Scientist: The target is a bacterial BrnT family toxin: MDDGSFQWDGDKAARNVAVHGITFETARSVFRDPFALEWTDTREAYGEERYVILGMVENRLLYVVYTLRGEAIRIISARGAEPQERRRYHDDNA

The starting antibody Fv, numbered sequentially along each chain, is: VH: QVQLVQSGAEVKKPGASVKVSCKASGYTFTNYFIHWVRQAPGQGLEWMGYIDPEDGNTKYNEKFRGKATMTSDTSASTAYMELSSLRSDDTAVYYCARSLTPYRPFSYWGQGTTVTVSS VL: DIVMTQSPSTLSASVGDRVTITCKASQDVSFRLAWYQQKPGKAPKLLISDIKKLESGVPSRFSGSGSGTEFTLTISSLQPDDFATYFCQQSLRLPSTFGQGTKLEIK

Here is the predicted structure of the unmutated complex.
Amino acid sequence: MDDGSFQWDGDKAARNVAVHGITFETARSVFRDPFALEWTDTREAYGEERYVILGMVENRLLYVVYTLRGEAIRIISARGAEPQERRRYHDDNA
Amino acid sequence: QVQLVQSGAEVKKPGASVKVSCKASGYTFTNYFIHWVRQAPGQGLEWMGYIDPEDGNTKYNEKFRGKATMTSDTSASTAYMELSSLRSDDTAVYYCARSLTPYRPFSYWGQGTTVTVSS
Amino acid sequence: DIVMTQSPSTLSASVGDRVTITCKASQDVSFRLAWYQQKPGKAPKLLISDIKKLESGVPSRFSGSGSGTEFTLTISSLQPDDFATYFCQQSLRLPSTFGQGTKLEIK
């Protein structure tokens, strides 16, 4: 999928629904949360820089991994936040 | 291609209001935030706030709360900023700019609108 | 608010010079640091996002570096088209803030 603003691999999106129950269409809304937290994803060497955004979508806190393609955002994975991540979101926004 | 075209220069007296427009073309208007940035003569850039055209939500720099009102008209692909109770120190060039998220820098800018407030 | 401080305020240089402009943030801005170029009477132009990512169409003589609170914009071999004012911007916390600008002039 590629609409000029957002991109993703269709097979990864389908797998993300199967594993996490979250569509990438829903996940793109995380980027509209003005209180979202972001950091560089350094867990593995990906050959390109990856980022994490932790943000609220419809009362649900999501953890979304993405990269950049020019101005466009390419979504790589999306899942619900873990308890520690929920605490971080609230603590950093206190 | 992506274009932001702003309304023309304005000359106003103190106490008046002005409404600056920013017409977008070449992209889906509701997918992007519109920011407003002020530049007083000979000065640097100052972020004033943004509007999300998808739902009309705004965030203001507290310095401009009550001075600036940001709106949009999705049917016209146009953002607006109204400045009220103008003073001489509101004299500046006002830019609109586009970003994909509240946290992304601005890759596309309008040409700027000069607002001059003089008695 | 996060204060962004640029140095120097004015820089005189000749074509071919290597120049650097420094931007210091009053607190950590993570990777949310951008650089803009502005010529008189024109809107700012985005050069670099996320500390070091060159925007489309920006010449490779421009580069960005830094981390934490201190960042640099480097022009490796100055060209006539590069004489302009340069601004850094942080976008980690609202209000987004810009440095005061660095005017790069012909020596």
């Amino acid at each position: 999928m590629d609409d000029g603003s957002f991109q993703w691999d269709g097979d990864k999106a389908a797998r993300n629904v199967a594993v996490h129950g979250i569509t990438f269409e829903t996940a793109r809304s995380v980027f509209r949360d003005p209180f979202a937290l972001e950091w560089t994803d350094t867990r593995e060497a990906y050959g390109e820089e990856r980022y994490v955004i932790l943000g609220m979508v419809e009362n649900r806190l999501l953890y979304v991994v993405y990269t950049l393609r020019g101005e466009a955002i390419r979504i790589i994975s999306a899942r619900g936040a873990e308890p520690q991540e929920r605490r971080r979101y609230h603590d950093d926004n206190a | 291609q992506v274009q932001l075209v702003q309304s023309g220069a304005e000359v106003k007296k103190p106490g008046a209001s002005v409404k600056v427009s920013c017409k977008a073309s070449g992209y889906t208007f509701t997918n992007y935030f519109i920011h407003w940035v002020r530049q007083a003569p000979g000065q640097g850039l100052e972020w004033m706030g943004y509007i999300d055209p998808e739902d009309g939500n705004t965030k203001y720099n507290e310095k401009f709360r009550g001075k600036a009102t940001m709106t949009s008209d999705t049917s016209a692909s146009t953002a607006y900023m109204e400045l009220s109770s103008l003073r001489s120190d509101d004299t500046a060039v006002y830019y609109c700019a586009r970003s994909l998220t509240p946290y992304r820098p601005f890759s596309y800018w309008g040409q700027g609108t000069t607002v001059t407030v003089s008695s | 608010d996060i204060v962004m401080t640029q140095s120097p305020s004015t820089l005189s240089a000749s074509v071919g010079d290597r120049v650097t402009i420094t931007c210091k943030a009053s607190q950590d801005v993570s990777f949310r640091l951008a650089w803009y170029q502005q010529k008189p009477g024109k809107a700012p132009k985005l050069l670099i996002s996320d500390i070091k990512k060159l925007e489309s169409g920006v010449p490779s003589r421009f580069s960005g570096s830094g981390s934490g609170t201190e960042f640099t914009l480097t022009i490796s071999s100055l060209q006539p088209d590069d004489f302009a004012t340069y601004f850094c911007q942080q976008s980690l916390r609202l209000p987004s803030t810009f440095g005061q600008g660095t005017k790069l002039e012909i020596k």

Colleague: All structures and binding effects here are computed estimates that experiments would need to confirm.

Scientist: Light Phe31 rests against target Glu38, Trp39 and Tyr51, and light Arg32 forms a salt bridge with that glutamate. Does light F31Y/R32A improve binding?

Colleague: No, a large regression is predicted. The variant has no reliable pose, so its contacts are unknown. Alanine cannot keep the bridge, but the tyrosine may also be at fault.

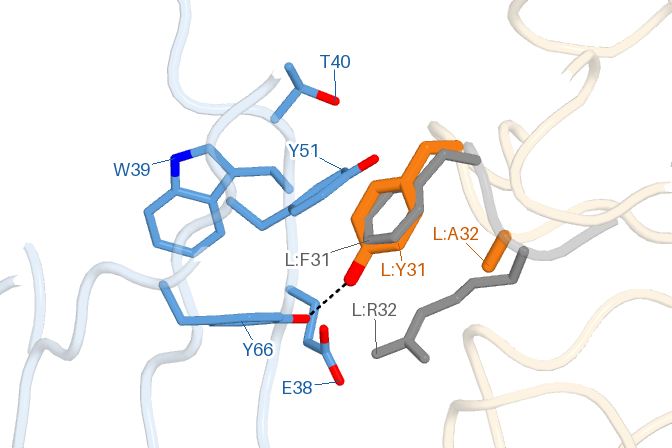
Light F31Y/R32A by target Glu38, Trp39 and Tyr51, with old side chains gray, new ones orange and target residues blue. Dashes in these pictures mark polar contacts in a single prediction; the text counts only contacts that most of the models share.

Scientist: Heavy Tyr32 hydrogen-bonds to target Ser5, and light Lys53 lies against target Leu68. Say we introduce heavy Y32N/light K53I. Gain, loss or no real change?

Colleague: A predicted loss. The binder's placement is uncertain, though both shorter side chains might fail to reach their partners.

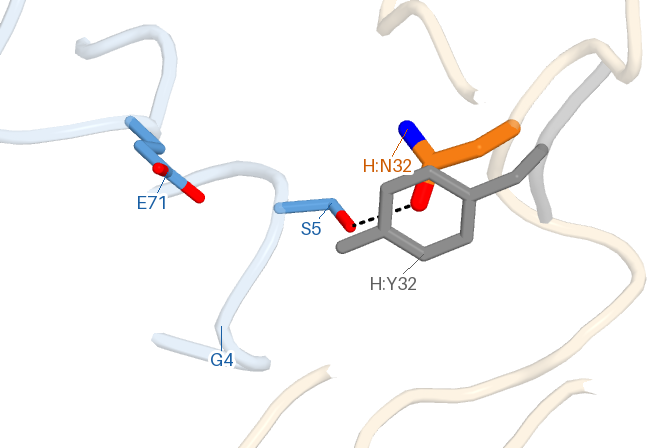
Heavy Y32N near target Gly4, Ser5 and Glu71.

Scientist: Heavy Thr101 touches target Phe31. Does heavy T101N weaken or strengthen the grip?

Colleague: It greatly weakens the predicted grip. No dependable pose emerges, but a polar amide probably suits that aromatic ring less than threonine's methyl group does.

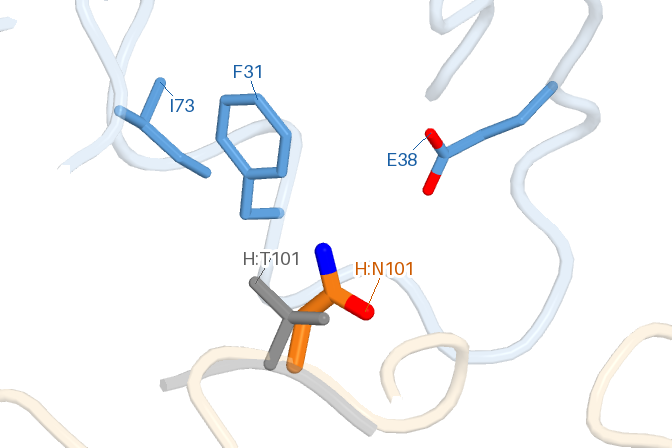
Heavy T101N among target Phe31, Glu38 and Ile73.

Scientist: Heavy Leu100 nestles against target Ser5, Phe6 and Ile73, and light Phe31 against target Glu38, Trp39 and Tyr51. Is heavy L100F/light F31L stronger or weaker than the running best?

Colleague: Much weaker, by prediction, with no trustworthy pose. Extra bulk at the first site or a missing ring at the second could be responsible.

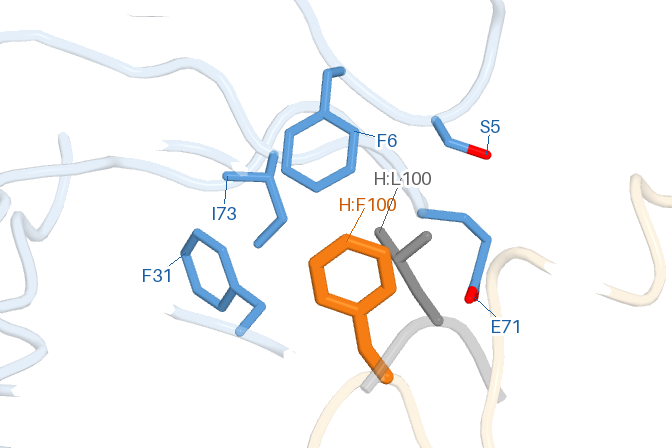
Heavy L100F beside target Ser5, Phe6 and Ile73.

Scientist: Heavy Tyr103 contacts target Asp33, Pro34 and Ala36, hydrogen-bonding to the backbone of the first two. Is heavy Y103K an improvement?

Colleague: Yes, a predicted improvement, and it becomes the running best. Lysine keeps the Pro34 bond and Ala36 contact. Heavy Pro102 now meets target Arg32, while heavy Thr30 and Lys59 lose contacts. A flexible amine plausibly suits this loop's carbonyls and nearby acids.

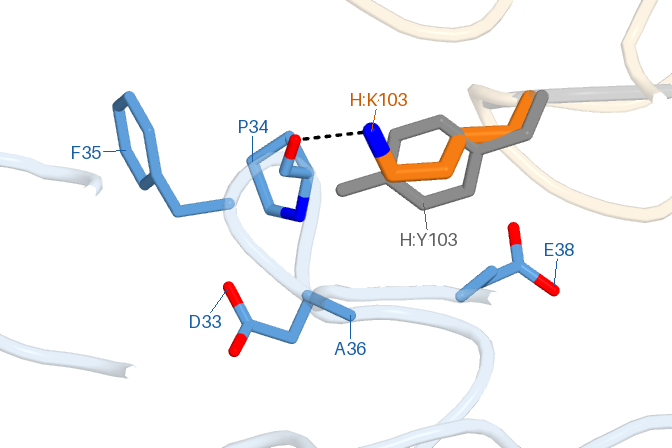
Heavy Y103K along target Asp33, Pro34, Ala36 and Glu38.

Scientist: Heavy Leu100 still meets target Ser5, Phe6 and Ile73, and heavy Pro102 touches target Arg32 and Pro34. Is heavy L100F/P102A a gain, a loss or neither?

Colleague: A computed loss. Phenylalanine keeps leucine's partners. Alanine retains Pro34 and makes a backbone hydrogen bond with target Phe31, but leaves Arg32. Removing proline may loosen CDR-H3, or the ring may fit less well.

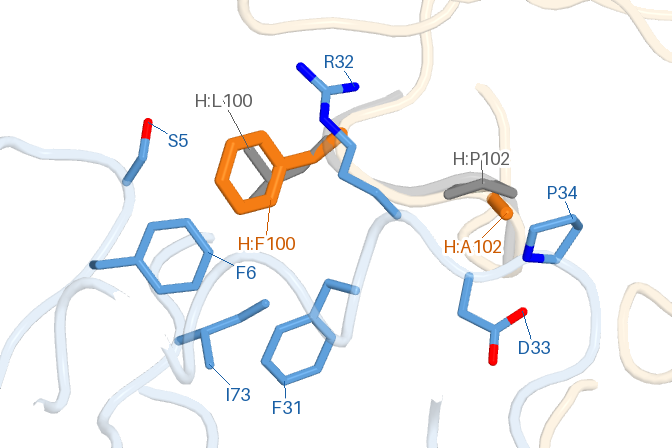
Heavy L100F/P102A with target Phe6, Phe31, Arg32, Pro34 and Ile73.

Scientist: Light Ser30 bonds to the backbone of target Glu38, while light Arg32 pairs with its charge and hydrogen-bonds to target Tyr66. Does light S30M/R32H loosen or tighten the grip?

Colleague: Neither, the modelled grip is essentially unchanged, so the running best stays. Methionine lies against target Glu38 and Trp39, which light Phe31 relinquishes, and histidine hydrogen-bonds to Glu38. The salt bridges to target Glu38 and Glu49 disappear, so gains and losses may cancel.

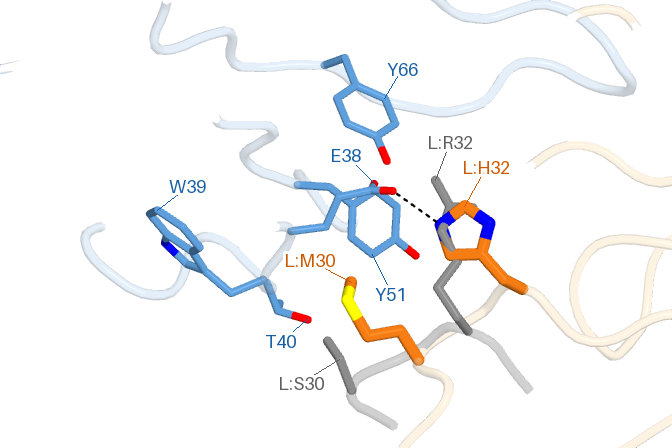
Light S30M/R32H near target Glu38, Trp39 and Tyr66.

Scientist: Heavy Asp52 forms a salt bridge with target Arg32, and light Glu55 has no lasting target contact. Is heavy D52P/light E55Q stronger or weaker than the running best?

Colleague: Stronger in the prediction, and both mutations carry forward. Neither new residue holds the target, although light Leu94 now reaches target Pro34. With a salt bridge gone, the contacts do not readily explain this.

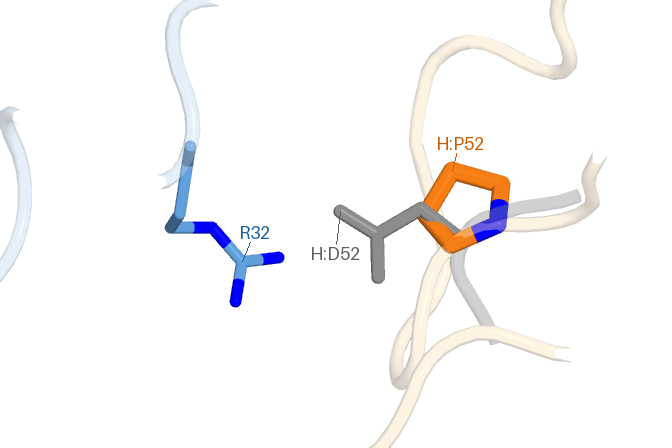
Heavy D52P opposite target Arg32.

Scientist: Heavy Ser107 hydrogen-bonds to target Glu71, which heavy Tyr108 only grazes. Does heavy S107T/Y108H improve binding?

Colleague: No, predicted binding is neither better nor worse, and neither mutation is kept. Threonine touches Glu71 without the bond, and histidine makes no stable contact. Packing may compensate for the lost bond.

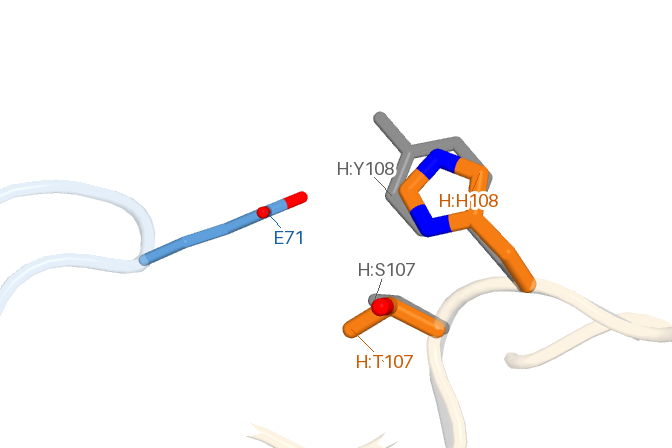
Heavy S107T/Y108H beside target Glu71.

Scientist: Heavy Pro52 has no steady partner, and light Arg32 engages target Glu38 and Tyr66. Say we make heavy P52D/light R32L. Gain, loss or no real change?

Colleague: A large predicted gain, giving a new running best. Aspartate restores the bridge to target Arg32, leucine lies against Glu38, and heavy Lys59 meets target Phe35. Leucine may cover the glutamate's carbon stem at a lower desolvation cost than arginine, but its share of the gain is not isolated.

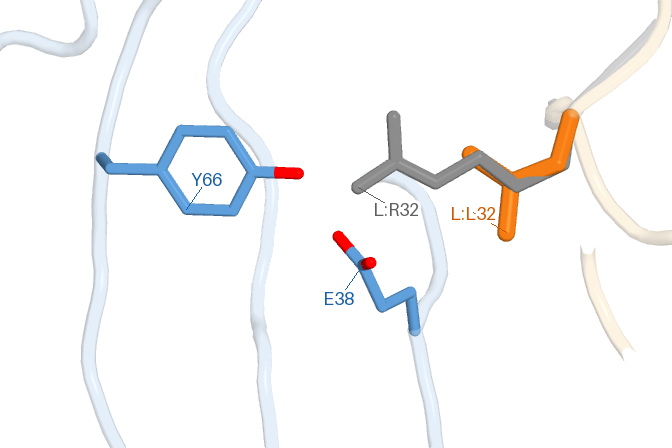
Light R32L near target Glu38 and Tyr66.

Scientist: Heavy Pro102 sits against target Arg32 and Pro34, and heavy Ser107 bonds to target Glu71. Does heavy P102L/S107D weaken or strengthen the grip?

Colleague: It is expected to weaken it sharply. Leucine keeps proline's partners, but aspartate puts a negative charge beside Glu71, and heavy Tyr32 loses its bond to target Ser5. Repulsion is a likely contributor, perhaps alongside a changed loop shape.

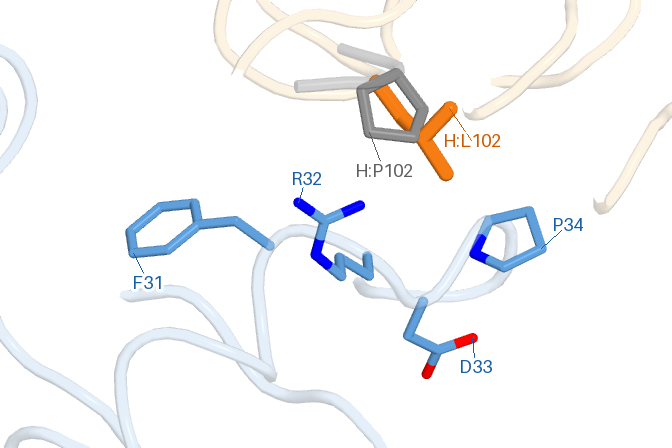
Heavy P102L by target Arg32 and Pro34.

Scientist: Heavy Tyr50 brushes target Pro34, and heavy Leu100 contacts target Ser5, Phe6 and Ile73. Is heavy Y50L/L100Q stronger or weaker than the running best?

Colleague: Far weaker, as modelled. Heavy Leu50 makes no lasting contact. Glutamine hydrogen-bonds to Ser5 and keeps Ile73 but loses Phe6, suggesting that polar bonds poorly replace hydrophobic packing here.

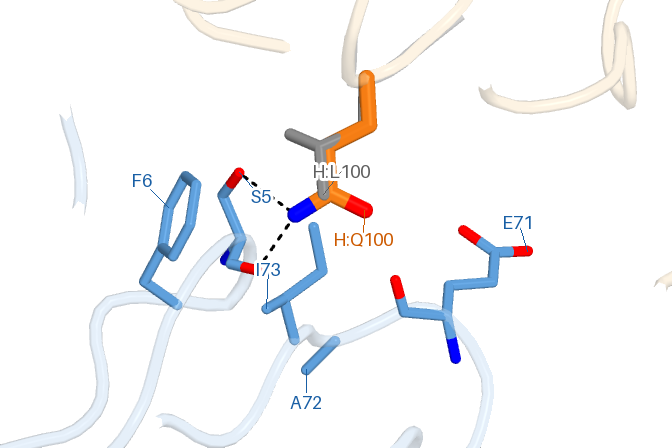
Heavy L100Q among target Ser5, Phe6 and Ile73.

Scientist: Heavy Tyr32 bonds to target Ser5, and light Leu32 leans on target Glu38. Is heavy Y32F/light L32P an improvement?

Colleague: No, a predicted regression. Lacking the hydroxyl, phenylalanine only skims target Ser5 and Glu71, while proline gives up Glu38. Either loss could matter.

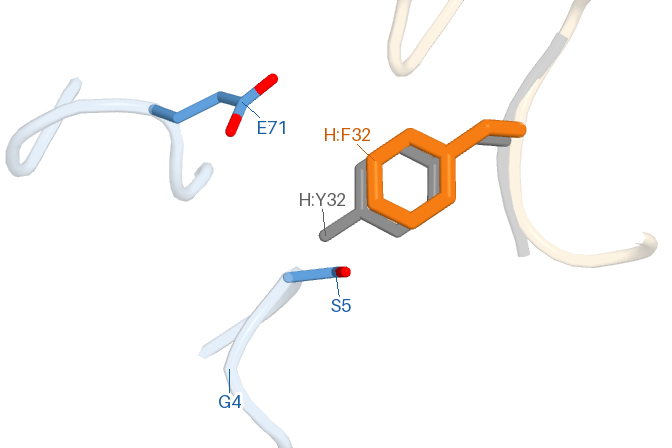
Heavy Y32F near target Gly4, Ser5 and Glu71.

Scientist: Heavy Pro102 contacts target Arg32 and Pro34, and light Arg93 holds target Asp92 through a salt bridge and a bond to its backbone. With heavy P102L/light R93Y, gain, loss or neither?

Colleague: A computed loss. Leucine again keeps both partners, but tyrosine merely grazes target Leu37 and Asp92. The missing charge pair probably hurts, and losing proline's rigidity may too.

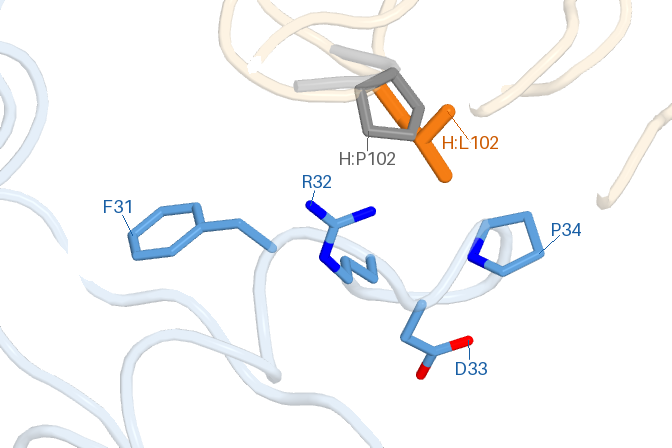
Heavy P102L alongside target Phe31, Arg32, Asp33 and Pro34.

Scientist: Heavy Thr101 touches target Phe31, and light Arg93 pairs with target Asp92. Does heavy T101I/light R93N weaken or strengthen the grip?

Colleague: It weakens the predicted grip severely. Isoleucine touches target Phe31 and Ile73, but asparagine lets go of Asp92, and heavy Pro102 loses target Arg32 and Pro34. The larger isoleucine may displace CDR-H3, compounding the lost bridge.

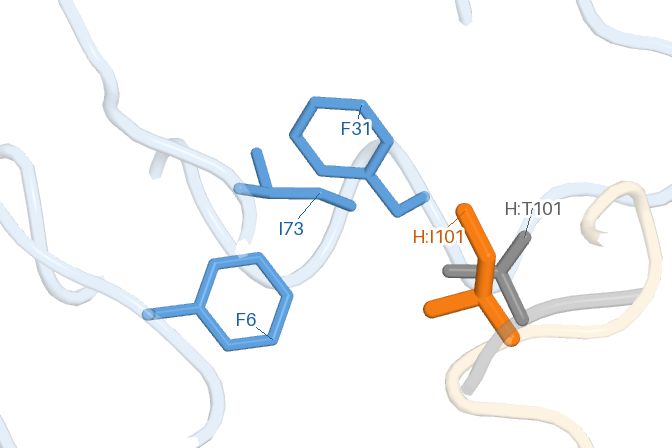
Heavy T101I among target Phe6, Phe31 and Ile73.

Scientist: Which design is best overall?

Colleague: The one carrying heavy Y103K and light R32L/E55Q, with heavy Asp52 restored. It is predicted to bind far better than the start, with a confidently modelled interface: VH: QVQLVQSGAEVKKPGASVKVSCKASGYTFTNYFIHWVRQAPGQGLEWMGYIDPEDGNTKYNEKFRGKATMTSDTSASTAYMELSSLRSDDTAVYYCARSLTPKRPFSYWGQGTTVTVSS VL: DIVMTQSPSTLSASVGDRVTITCKASQDVSFLLAWYQQKPGKAPKLLISDIKKLQSGVPSRFSGSGSGTEFTLTISSLQPDDFATYFCQQSLRLPSTFGQGTKLEIK

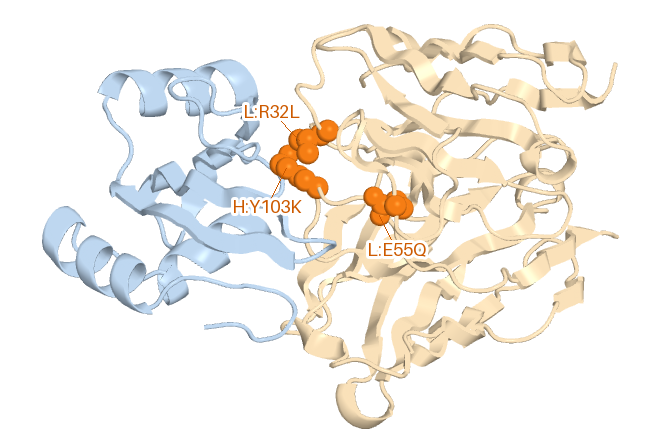
The final complex, with the target pale blue, the binder pale orange and side chains differing from the start as orange spheres.

Scientist: What does this target want from a binder?

Colleague: The predictions favor a closely fitted CDR-H3: aliphatic heavy Leu100 against target Phe6 and Ile73, small heavy Thr101 against target Phe31, rigid heavy Pro102 against target Arg32 and Pro34, and heavy Lys103 bonding to the backbone of target Pro34 and Ala36. Over the target strand bearing Glu38 and Trp39, they favor aromatic light Phe31 and aliphatic light Leu32.

Around these, the favored design matches charges: heavy Asp52 and Glu54 with target Arg32, heavy Arg98 with target Glu71, light Lys52 with target Glu49, and light Arg93 with target Asp92. Heavy Tyr32 offers a hydroxyl to target Ser5.

The predictions most directly discourage asparagine at heavy 101. Less certainly, because those mutations come in pairs, they discourage an aromatic or polar residue at heavy 100, an acid at heavy 107, alanine or proline at light 32, and replacing heavy Tyr32, heavy Pro102, light Phe31 or light Arg93.